Minibinder variants against a bacterial YdhG-like domain-containing protein

Target sequence: MADAKKAATADGGESYEGFTEAEIAAMKDRAKEIKKTRRGGQKTDPVAELLEKIAEMPESDRTIAGRLHTLITEAAPELSPRLWYGMPAYAAGAKNGKGGKIVCFVQAADKFGSRYLTLGFNDAAHLDDGTMWPTAFALTDLTPAHEKTVTELVKKAMS

Starting binder: GVERLYRRVMRLFARAVRKVARDPKFEKQRERGLAYLDMVEWLVNIRRNYTERDVARLLRRAERIFRLLLRQN

Modelled complex:
Amino acid sequence: MADAKKAATADGGESYEGFTEAEIAAMKDRAKEIKKTRRGGQKTDPVAELLEKIAEMPESDRTIAGRLHTLITEAAPELSPRLWYGMPAYAAGAKNGKGGKIVCFVQAADKFGSRYLTLGFNDAAHLDDGTMWPTAFALTDLTPAHEKTVTELVKKAMS
Amino acid sequence: GVERLYRRVMRLFARAVRKVARDPKFEKQRERGLAYLDMVEWLVNIRRNYTERDVARLLRRAERIFRLLLRQN
């Protein structure tokens, strides 16, 4: 444990209980992302890193995530795209590509062994509508009607 | 509740960061405390399948680390 496993885990003494290997890997990605920010700047463009990660996805995830990236950035150009736990994510209120709050994120089906890709909205997304509103969608395809729904939700999340 | 505990732990984290942020002697303890906060963030925002007990347990572990950091000077 004083070796590669210890250096690579989010371990507080019980890192394996309740978390899968994929989840632990995501937390390692988060630690790397934080170190990049702490160095006072990034050598690489966060959007380029996000697009590279999408390109690495299996074809079905890649097609949906790529289209979602376009829809989200067109609907809310003020969002700052970046990797978050190794996933495409979109932050509001970022300054110089740093800080802010994640409004939504795209969780590939392959990354966590799921039957579907997830488009998730965090608390920073202002989607409140009476007593019920969406916080996530499961996607196996993205139809034109779905694209319209996503665009409307992203615009509303920023309101 | 868990919301009060979370706010308390975040205040302790902010104080601990200011006090020991640049001291490499405490870097591992600070990273360990942050790892517990990352676990909480993952459960609440991404997994979304958790109990308040799970979140409180992780928050209390982070709290313990940050209080120890505040006492080490």
């Amino acid at each position: 444990m004083a070796d590669a496993k210890k250096a690579a885990t989010a371990d507080g003494g019980e890192s394996y209980e309740g978390f899968t290997e994929a989840e632990i890997a995501a937390m390692k990605d988060r630690a790397k992302e934080i170190k990049k920010t702490r160095r006072g700047g990034q050598k690489t463009d966060p959007v380029a890193e996000l697009l590279e990660k999408i390109a690495e996805m299996p074809e079905s995830d890649r097609t949906i995530a790529g289209r979602l990236h376009t829809l989200i950035t067109e609907a809310a150009p003020e969002l700052s795209p970046r990797l978050w736990y190794g996933m495409p994510a979109y932050a509001a209120g970022a300054k110089n590509g740093k800080g802010g709050k994640i409004v939504c994120f795209v969780q590939a089906a392959d990354k966590f062994g799921s039957r579907y890709l997830t488009l998730g909205f965090n608390d920073a997304a202002h989607l409140d509508d009476g007593t019920m509103w969406p916080t996530a969608f499961a996607l196996t395809d993205l139809t034109p009607a779905h694209e319209k729904t996503v665009t409307e939700l992203v615009k509303k999340a920023m309101s | 509740g868990v919301e009060r505990l979370y706010r308390r732990v975040m205040r302790l984290f902010a104080r601990a960061v200011r006090k020991v942020a640049r001291d490499p002697k405490f870097e591992k303890q600070r990273e360990r405390g942050l790892a517990y906060l990352d676990m909480v963030e993952w459960l609440v925002n991404i997994r979304r399948n958790y109990t308040e007990r799970d979140v409180a347990r992780l928050l209390r572990r982070a709290e313990r680390i940050f209080r120890l950091l505040l006492r080490q000077n």

All structures were predicted, and effects on binding were inferred from scoring those models rather than measured.

The first variant changed binder glutamate 41 to aspartate and tryptophan 42 to leucine, and was far inferior to the start by the score. It could not be placed reliably on the target. Glu41 had hydrogen-bonded to target Tyr85, while Trp42 had lain against target Phe19, Glu23, Ala26, Met27, Tyr85 and Phe112. The smaller side chains probably could not span this surface, though their effects were not separated.

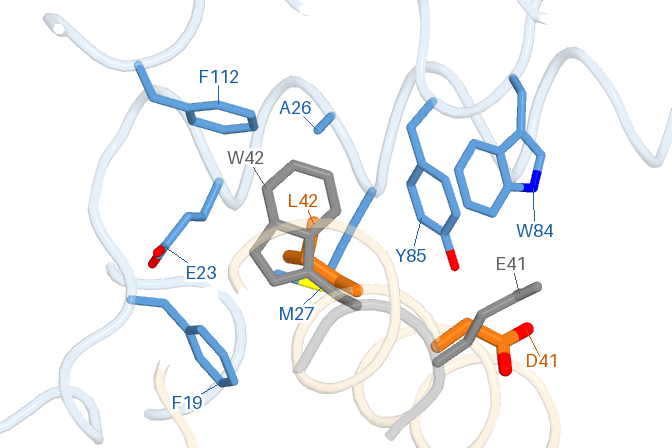
Binder glutamate 41 to aspartate and tryptophan 42 to leucine near target Phe19 and Tyr85, with old side chains gray, new ones orange and target residues blue. Each close-up shows one of several predicted models, with close polar atoms joined by dashes; a bond that most other predictions lack is treated as absent in the text.

Changing binder glutamate 31 to proline and arginine 47 to glutamate also gave a far inferior score, and no dependable binding arrangement. Glu31 had only grazed target Lys35, but proline may have distorted the binder's second helix. Arg47 had formed a salt bridge with target Glu23 and a hydrogen bond to the target backbone at Gly18, so its replacement would have faced a like charge.

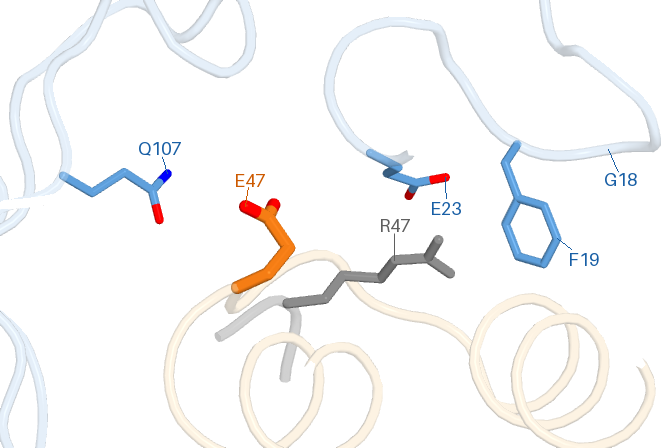
Binder arginine 47 to glutamate, with target Gly18, Phe19 and Glu23.

With aspartate 38 changed to isoleucine in the second helix, the binder was far superior by the score. Asp38 had offered only a backbone hydrogen bond to target Tyr85. Ile38 kept it and nestled against target Met27, Arg30, Ala31, Ile34 and Tyr85, a largely nonpolar patch that presumably suited hydrocarbon better than a carboxylate. Binder Glu41 also gained a salt bridge to target Arg30, and binder Trp42 a backbone hydrogen bond to target Tyr85. This became the best design so far.

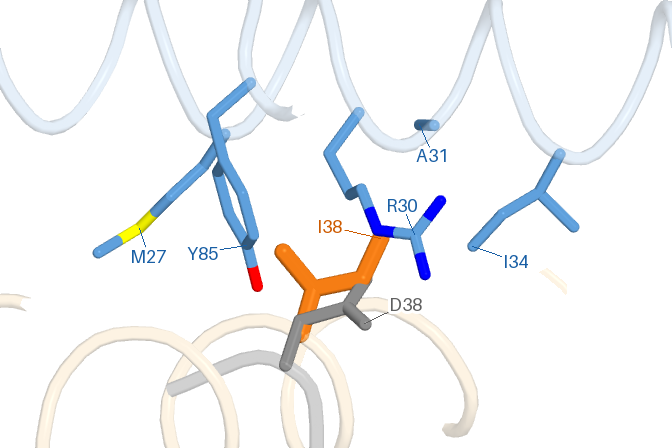
Binder aspartate 38 to isoleucine among target Met27, Arg30, Ala31, Ile34 and Tyr85.

On that background, binder leucine 34 to glutamate with aspartate 54 to arginine proved superior by the score. Position 34 traded a nonpolar contact with target Ile34 for a salt bridge with target Arg38. In the third helix, where Asp54 had made no lasting contact, Arg54 reached target Phe19 and hydrogen-bonded to the backbone of target Glu17. Either change could have supplied the gain, and both were carried forward.

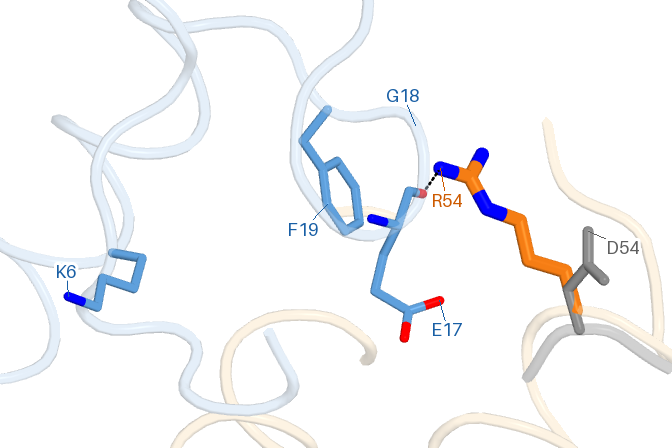
Binder aspartate 54 to arginine, with target Glu17, Gly18 and Phe19.

A variant combining binder tryptophan 42 to tyrosine and arginine 48 to glycine was inferior by the score to the best design so far. Tyr42 preserved most of the tryptophan's contacts, missing target Ala26 and Phe112. Gly48, in a loop, lost all the arginine's hydrogen bonds, to target Asn122 and the backbone of target Phe121 and Thr135. That loss seemed the likelier cause.

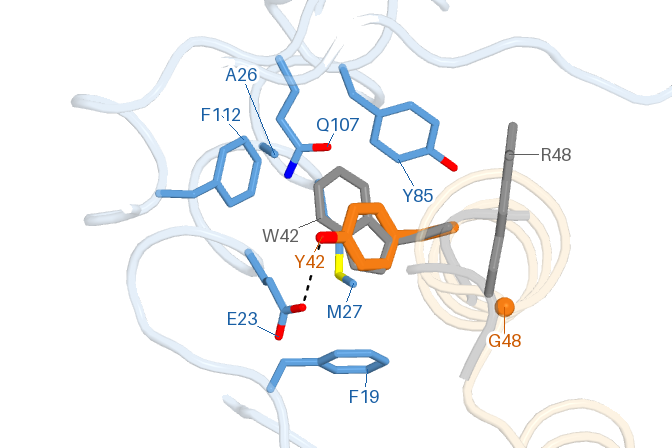
Binder tryptophan 42 to tyrosine and arginine 48 to glycine, with target Phe19, Glu23, Tyr85 and Phe112.

Binder isoleucine 38 to leucine, paired with arginine 48 to tryptophan, was far inferior by the score. Leu38 no longer rested against target Met27 or Tyr85, suggesting that side-chain shape mattered there. Trp48 touched target Phe105 and Ala136 but made none of the arginine's hydrogen bonds, and binder Trp42 lost its backbone bond to target Tyr85. Both changes may have contributed.

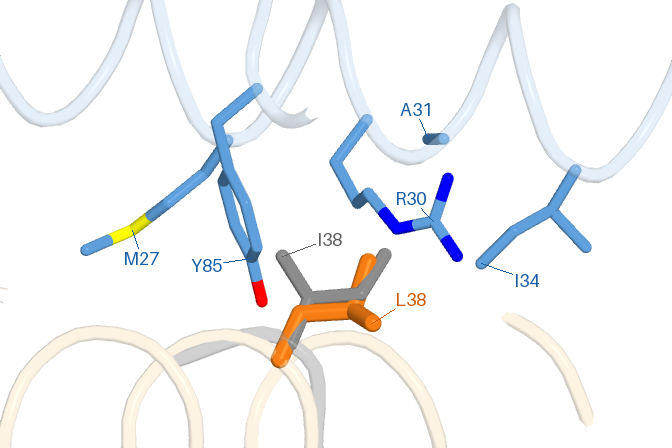
Binder isoleucine 38 to leucine beside target Met27, Arg30, Ile34 and Tyr85.

Changing binder arginine 54 to asparagine alone produced a far inferior score. Asn54 held neither target Glu17 nor Phe19, and the binder shifted. Its Trp42 lost contact with target Phe19 and the backbone bond to target Tyr85, while its Asn45 left target Trp84. The long arginine thus appeared to steady the wider interface.

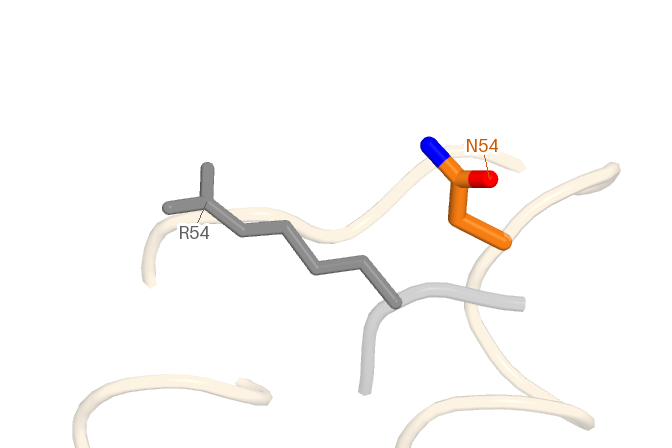
Binder arginine 54 to asparagine, with the earlier binder overlaid on the new pose.

The variant with binder glutamate 41 changed to tyrosine was inferior by the score. Glu41 had paired with target Arg30, lain against target Trp84 and Tyr85, and hydrogen-bonded to the latter. Tyr41 merely brushed target Tyr85. Despite the aromatic neighbours, a negative charge apparently served better here than another ring.

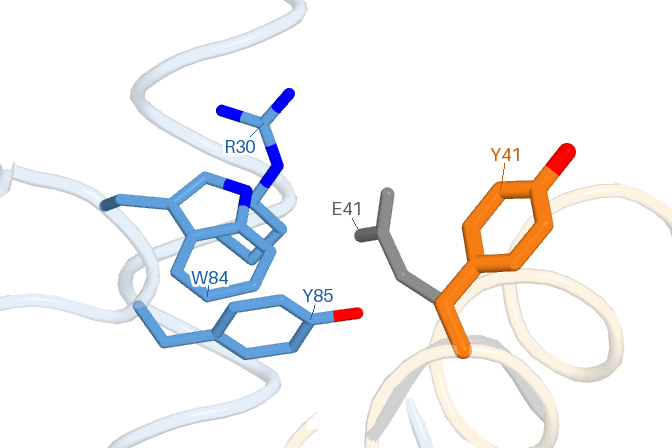
Binder glutamate 41 to tyrosine, with target Arg30, Trp84 and Tyr85.

Binder arginine 48 to asparagine likewise had an inferior score. The hydrogen bonds to target Phe121, Asn122 and Thr135 disappeared. Asparagine can donate such bonds, but was probably too short to reach these partners from the loop.

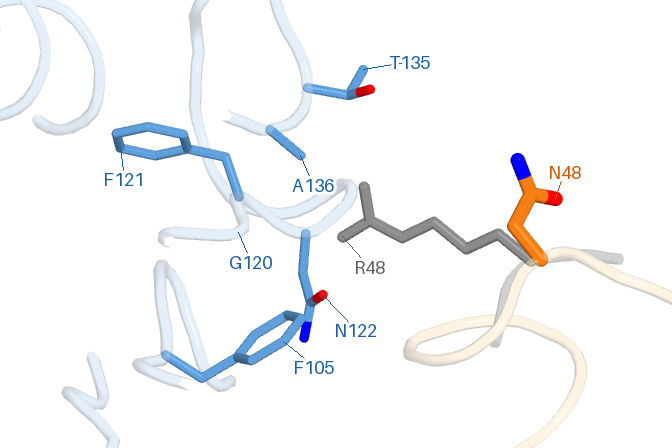
Binder arginine 48 to asparagine near target Phe121, Asn122 and Thr135.

Next came binder glutamate 34 to lysine with isoleucine 38 to glutamate, a pair far inferior by the score. The binder's placement was too uncertain to assign contacts. In the previous arrangement, Lys34 would have faced the positive target Arg38, and Glu38 would have put a charge into the patch around target Met27 and Ile34. Either could have been disruptive.

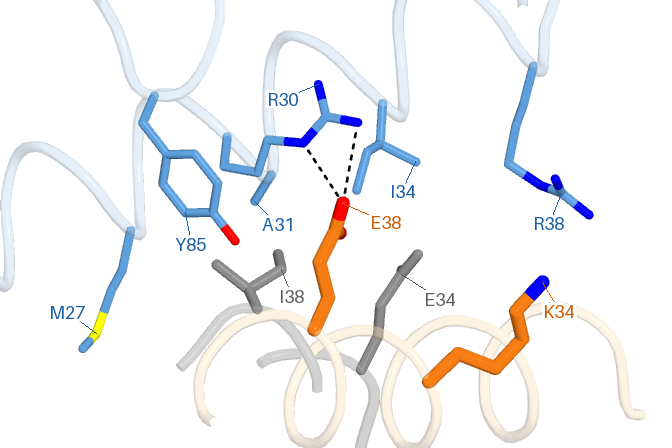
Binder glutamate 34 to lysine and isoleucine 38 to glutamate, with target Met27, Ile34, Arg38 and Tyr85.

Changing binder arginine 30 to tyrosine left the score essentially unchanged, and the variant was not kept. Tyr30 stayed against target Arg38 without the repulsion between like charges. That target arginine, however, switched its salt bridge from binder Glu34 to binder Glu27, so the contacts may simply have been rearranged without net benefit.

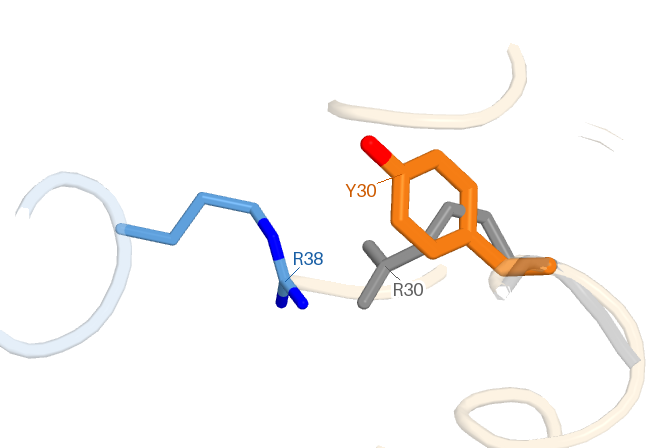
Binder arginine 30 to tyrosine beside target Arg38.

Binder glutamate 27 to phenylalanine together with arginine 54 to tyrosine was far inferior by the score, and yielded no trustworthy model of the complex. Glu27 had formed a salt bridge with target Arg39, which phenylalanine cannot do. Tyr54 replaced the arginine that had held target Glu17 and Phe19. The earlier asparagine variant suggested that losing this arginine could have been enough.

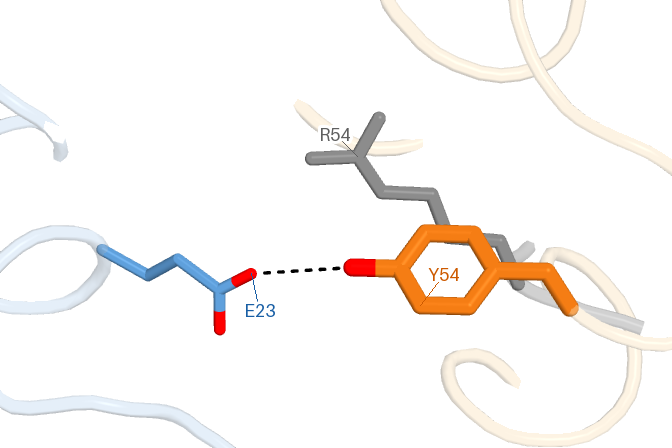
Binder arginine 54 to tyrosine, with target Glu23 and the earlier binder overlaid on the new pose.

By the score, binder arginine 61 to lysine was about level with the best design so far, and it was not adopted. Either side chain formed a salt bridge from the third helix to target Glu17, so the two positive groups seemed interchangeable. Binder Asn45 lost its contact with target Trp84 at no evident cost.

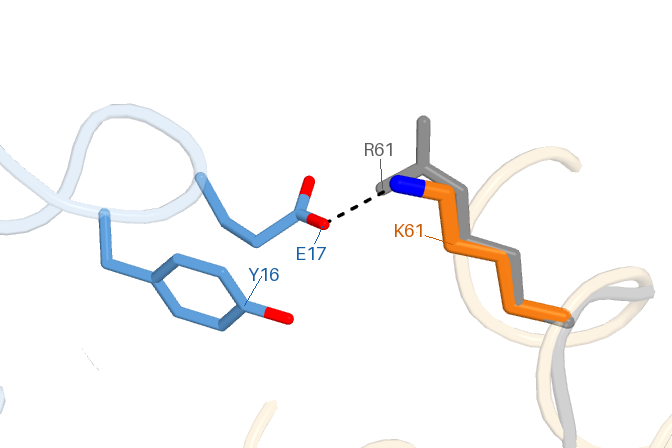
Binder arginine 61 to lysine, with target Tyr16 and Glu17.

Changing binder tyrosine 36 to asparagine and tryptophan 42 to phenylalanine also gave a comparable score, and neither change was retained. Asn36 gave up a hydrogen bond to target Tyr16. Phe42 lost the hydrogen bond to target Glu23 and the contact with target Ala26, but still covered target Phe19, Met27, Tyr85 and Phe112. Aromatic packing may have been the main requirement, although new contacts, including binder Arg47 against target Phe19, could have offset the losses.

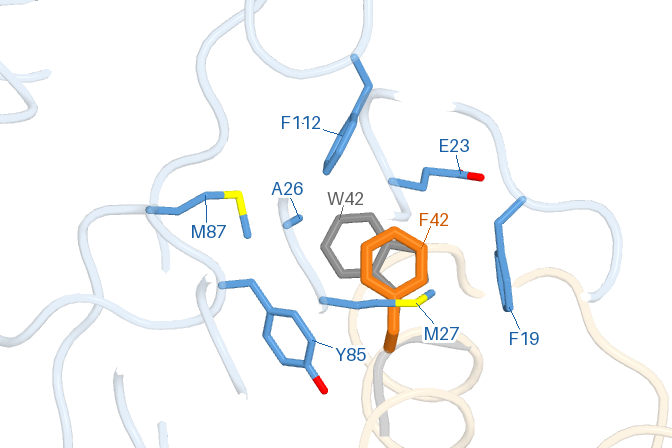
Binder tryptophan 42 to phenylalanine among target Phe19, Met27, Tyr85 and Phe112.

The variant carrying binder arginine 30 to leucine and methionine 39 to glutamine was superior by the score and became the best design so far. Leu30 hardly met target Arg38, but removed a like charge from its vicinity. Gln39 kept the methionine's contacts with target Tyr16, Phe19 and Met27, dropped that with Glu17, and added a hydrogen bond to the backbone of target Ser15. Binder Ala35 also reached target Glu14, and binder Arg47 regained target Gly18 and Phe19. The new polar bond and the reduced repulsion were both plausible contributors.

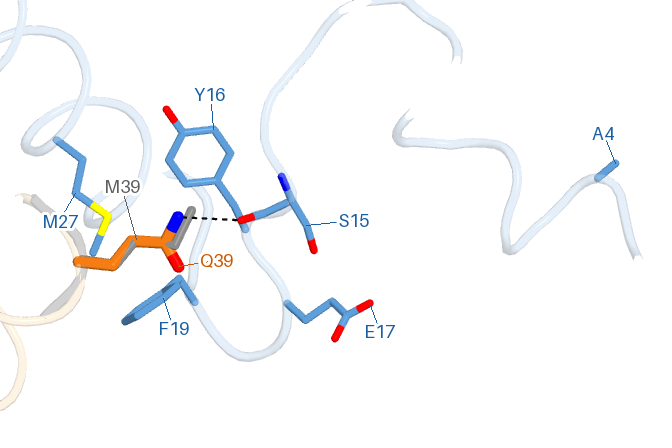
Binder methionine 39 to glutamine, with target Ser15, Tyr16, Phe19 and Met27.

Against that design, binder arginine 32 to glutamate with tryptophan 42 to tyrosine scored about the same and was not carried forward. Position 32 only skimmed the target near Glu14 with either charge. Tyr42 kept the hydrogen bonds to target Glu23 and Tyr85 and all the packing except that on target Ala26, while binder Ile46 lost touch with target Phe105. This tolerance pointed to Gly48 as the problem in the earlier Tyr42 variant.

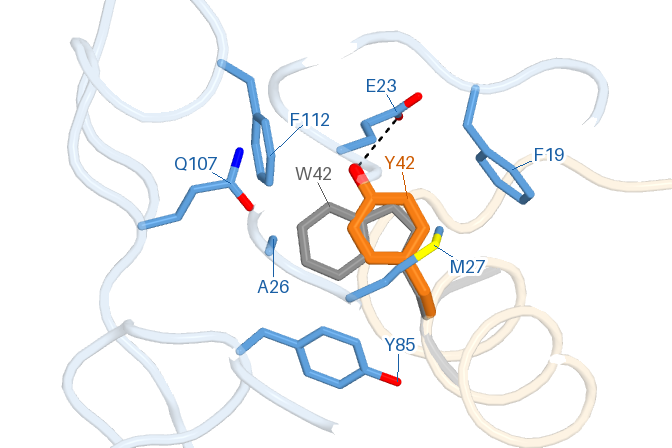
Binder tryptophan 42 to tyrosine, with target Phe19, Glu23, Met27, Tyr85 and Phe112.

The best design overall was far superior to the start by the score, with a confidently predicted interface. It differed from the starting binder in having Leu30, Glu34, Ile38, Gln39 and Arg54.

Final binder: GVERLYRRVMRLFARAVRKVARDPKFEKQLERGEAYLIQVEWLVNIRRNYTERRVARLLRRAERIFRLLLRQN

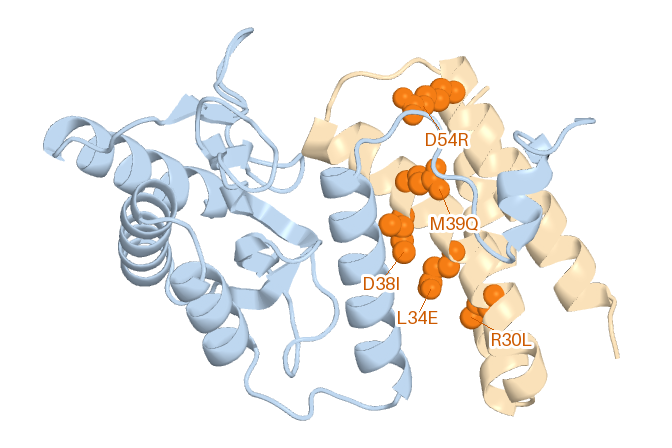
The final complex, with the target pale blue, the binder pale orange and side chains that differ from the start shown as orange spheres.

Overall, the predictions favored a binder helix with a nonpolar centre: isoleucine at position 38 against target Met27, Ile34 and Tyr85, and an aromatic ring at 42 against target Phe19, Met27 and Tyr85. Tryptophan, tyrosine and phenylalanine all appeared acceptable at 42. Around this centre they favored binder Glu41 opposite target Arg30, and long arginines at binder positions 48 and 54 bonding to the target backbone. Support for binder Glu34, Gln39, Arg47 and an uncharged residue at 30 was less direct, as it came from paired changes. The predictions argued against a charged residue at binder position 38, tyrosine at 41, and short side chains at 48 or 54. From paired changes alone, they also cautioned against leucine at 38 or 42, aromatic residues at 48 or 54, proline within the interface helix, and reversing charges that formed salt bridges with the target.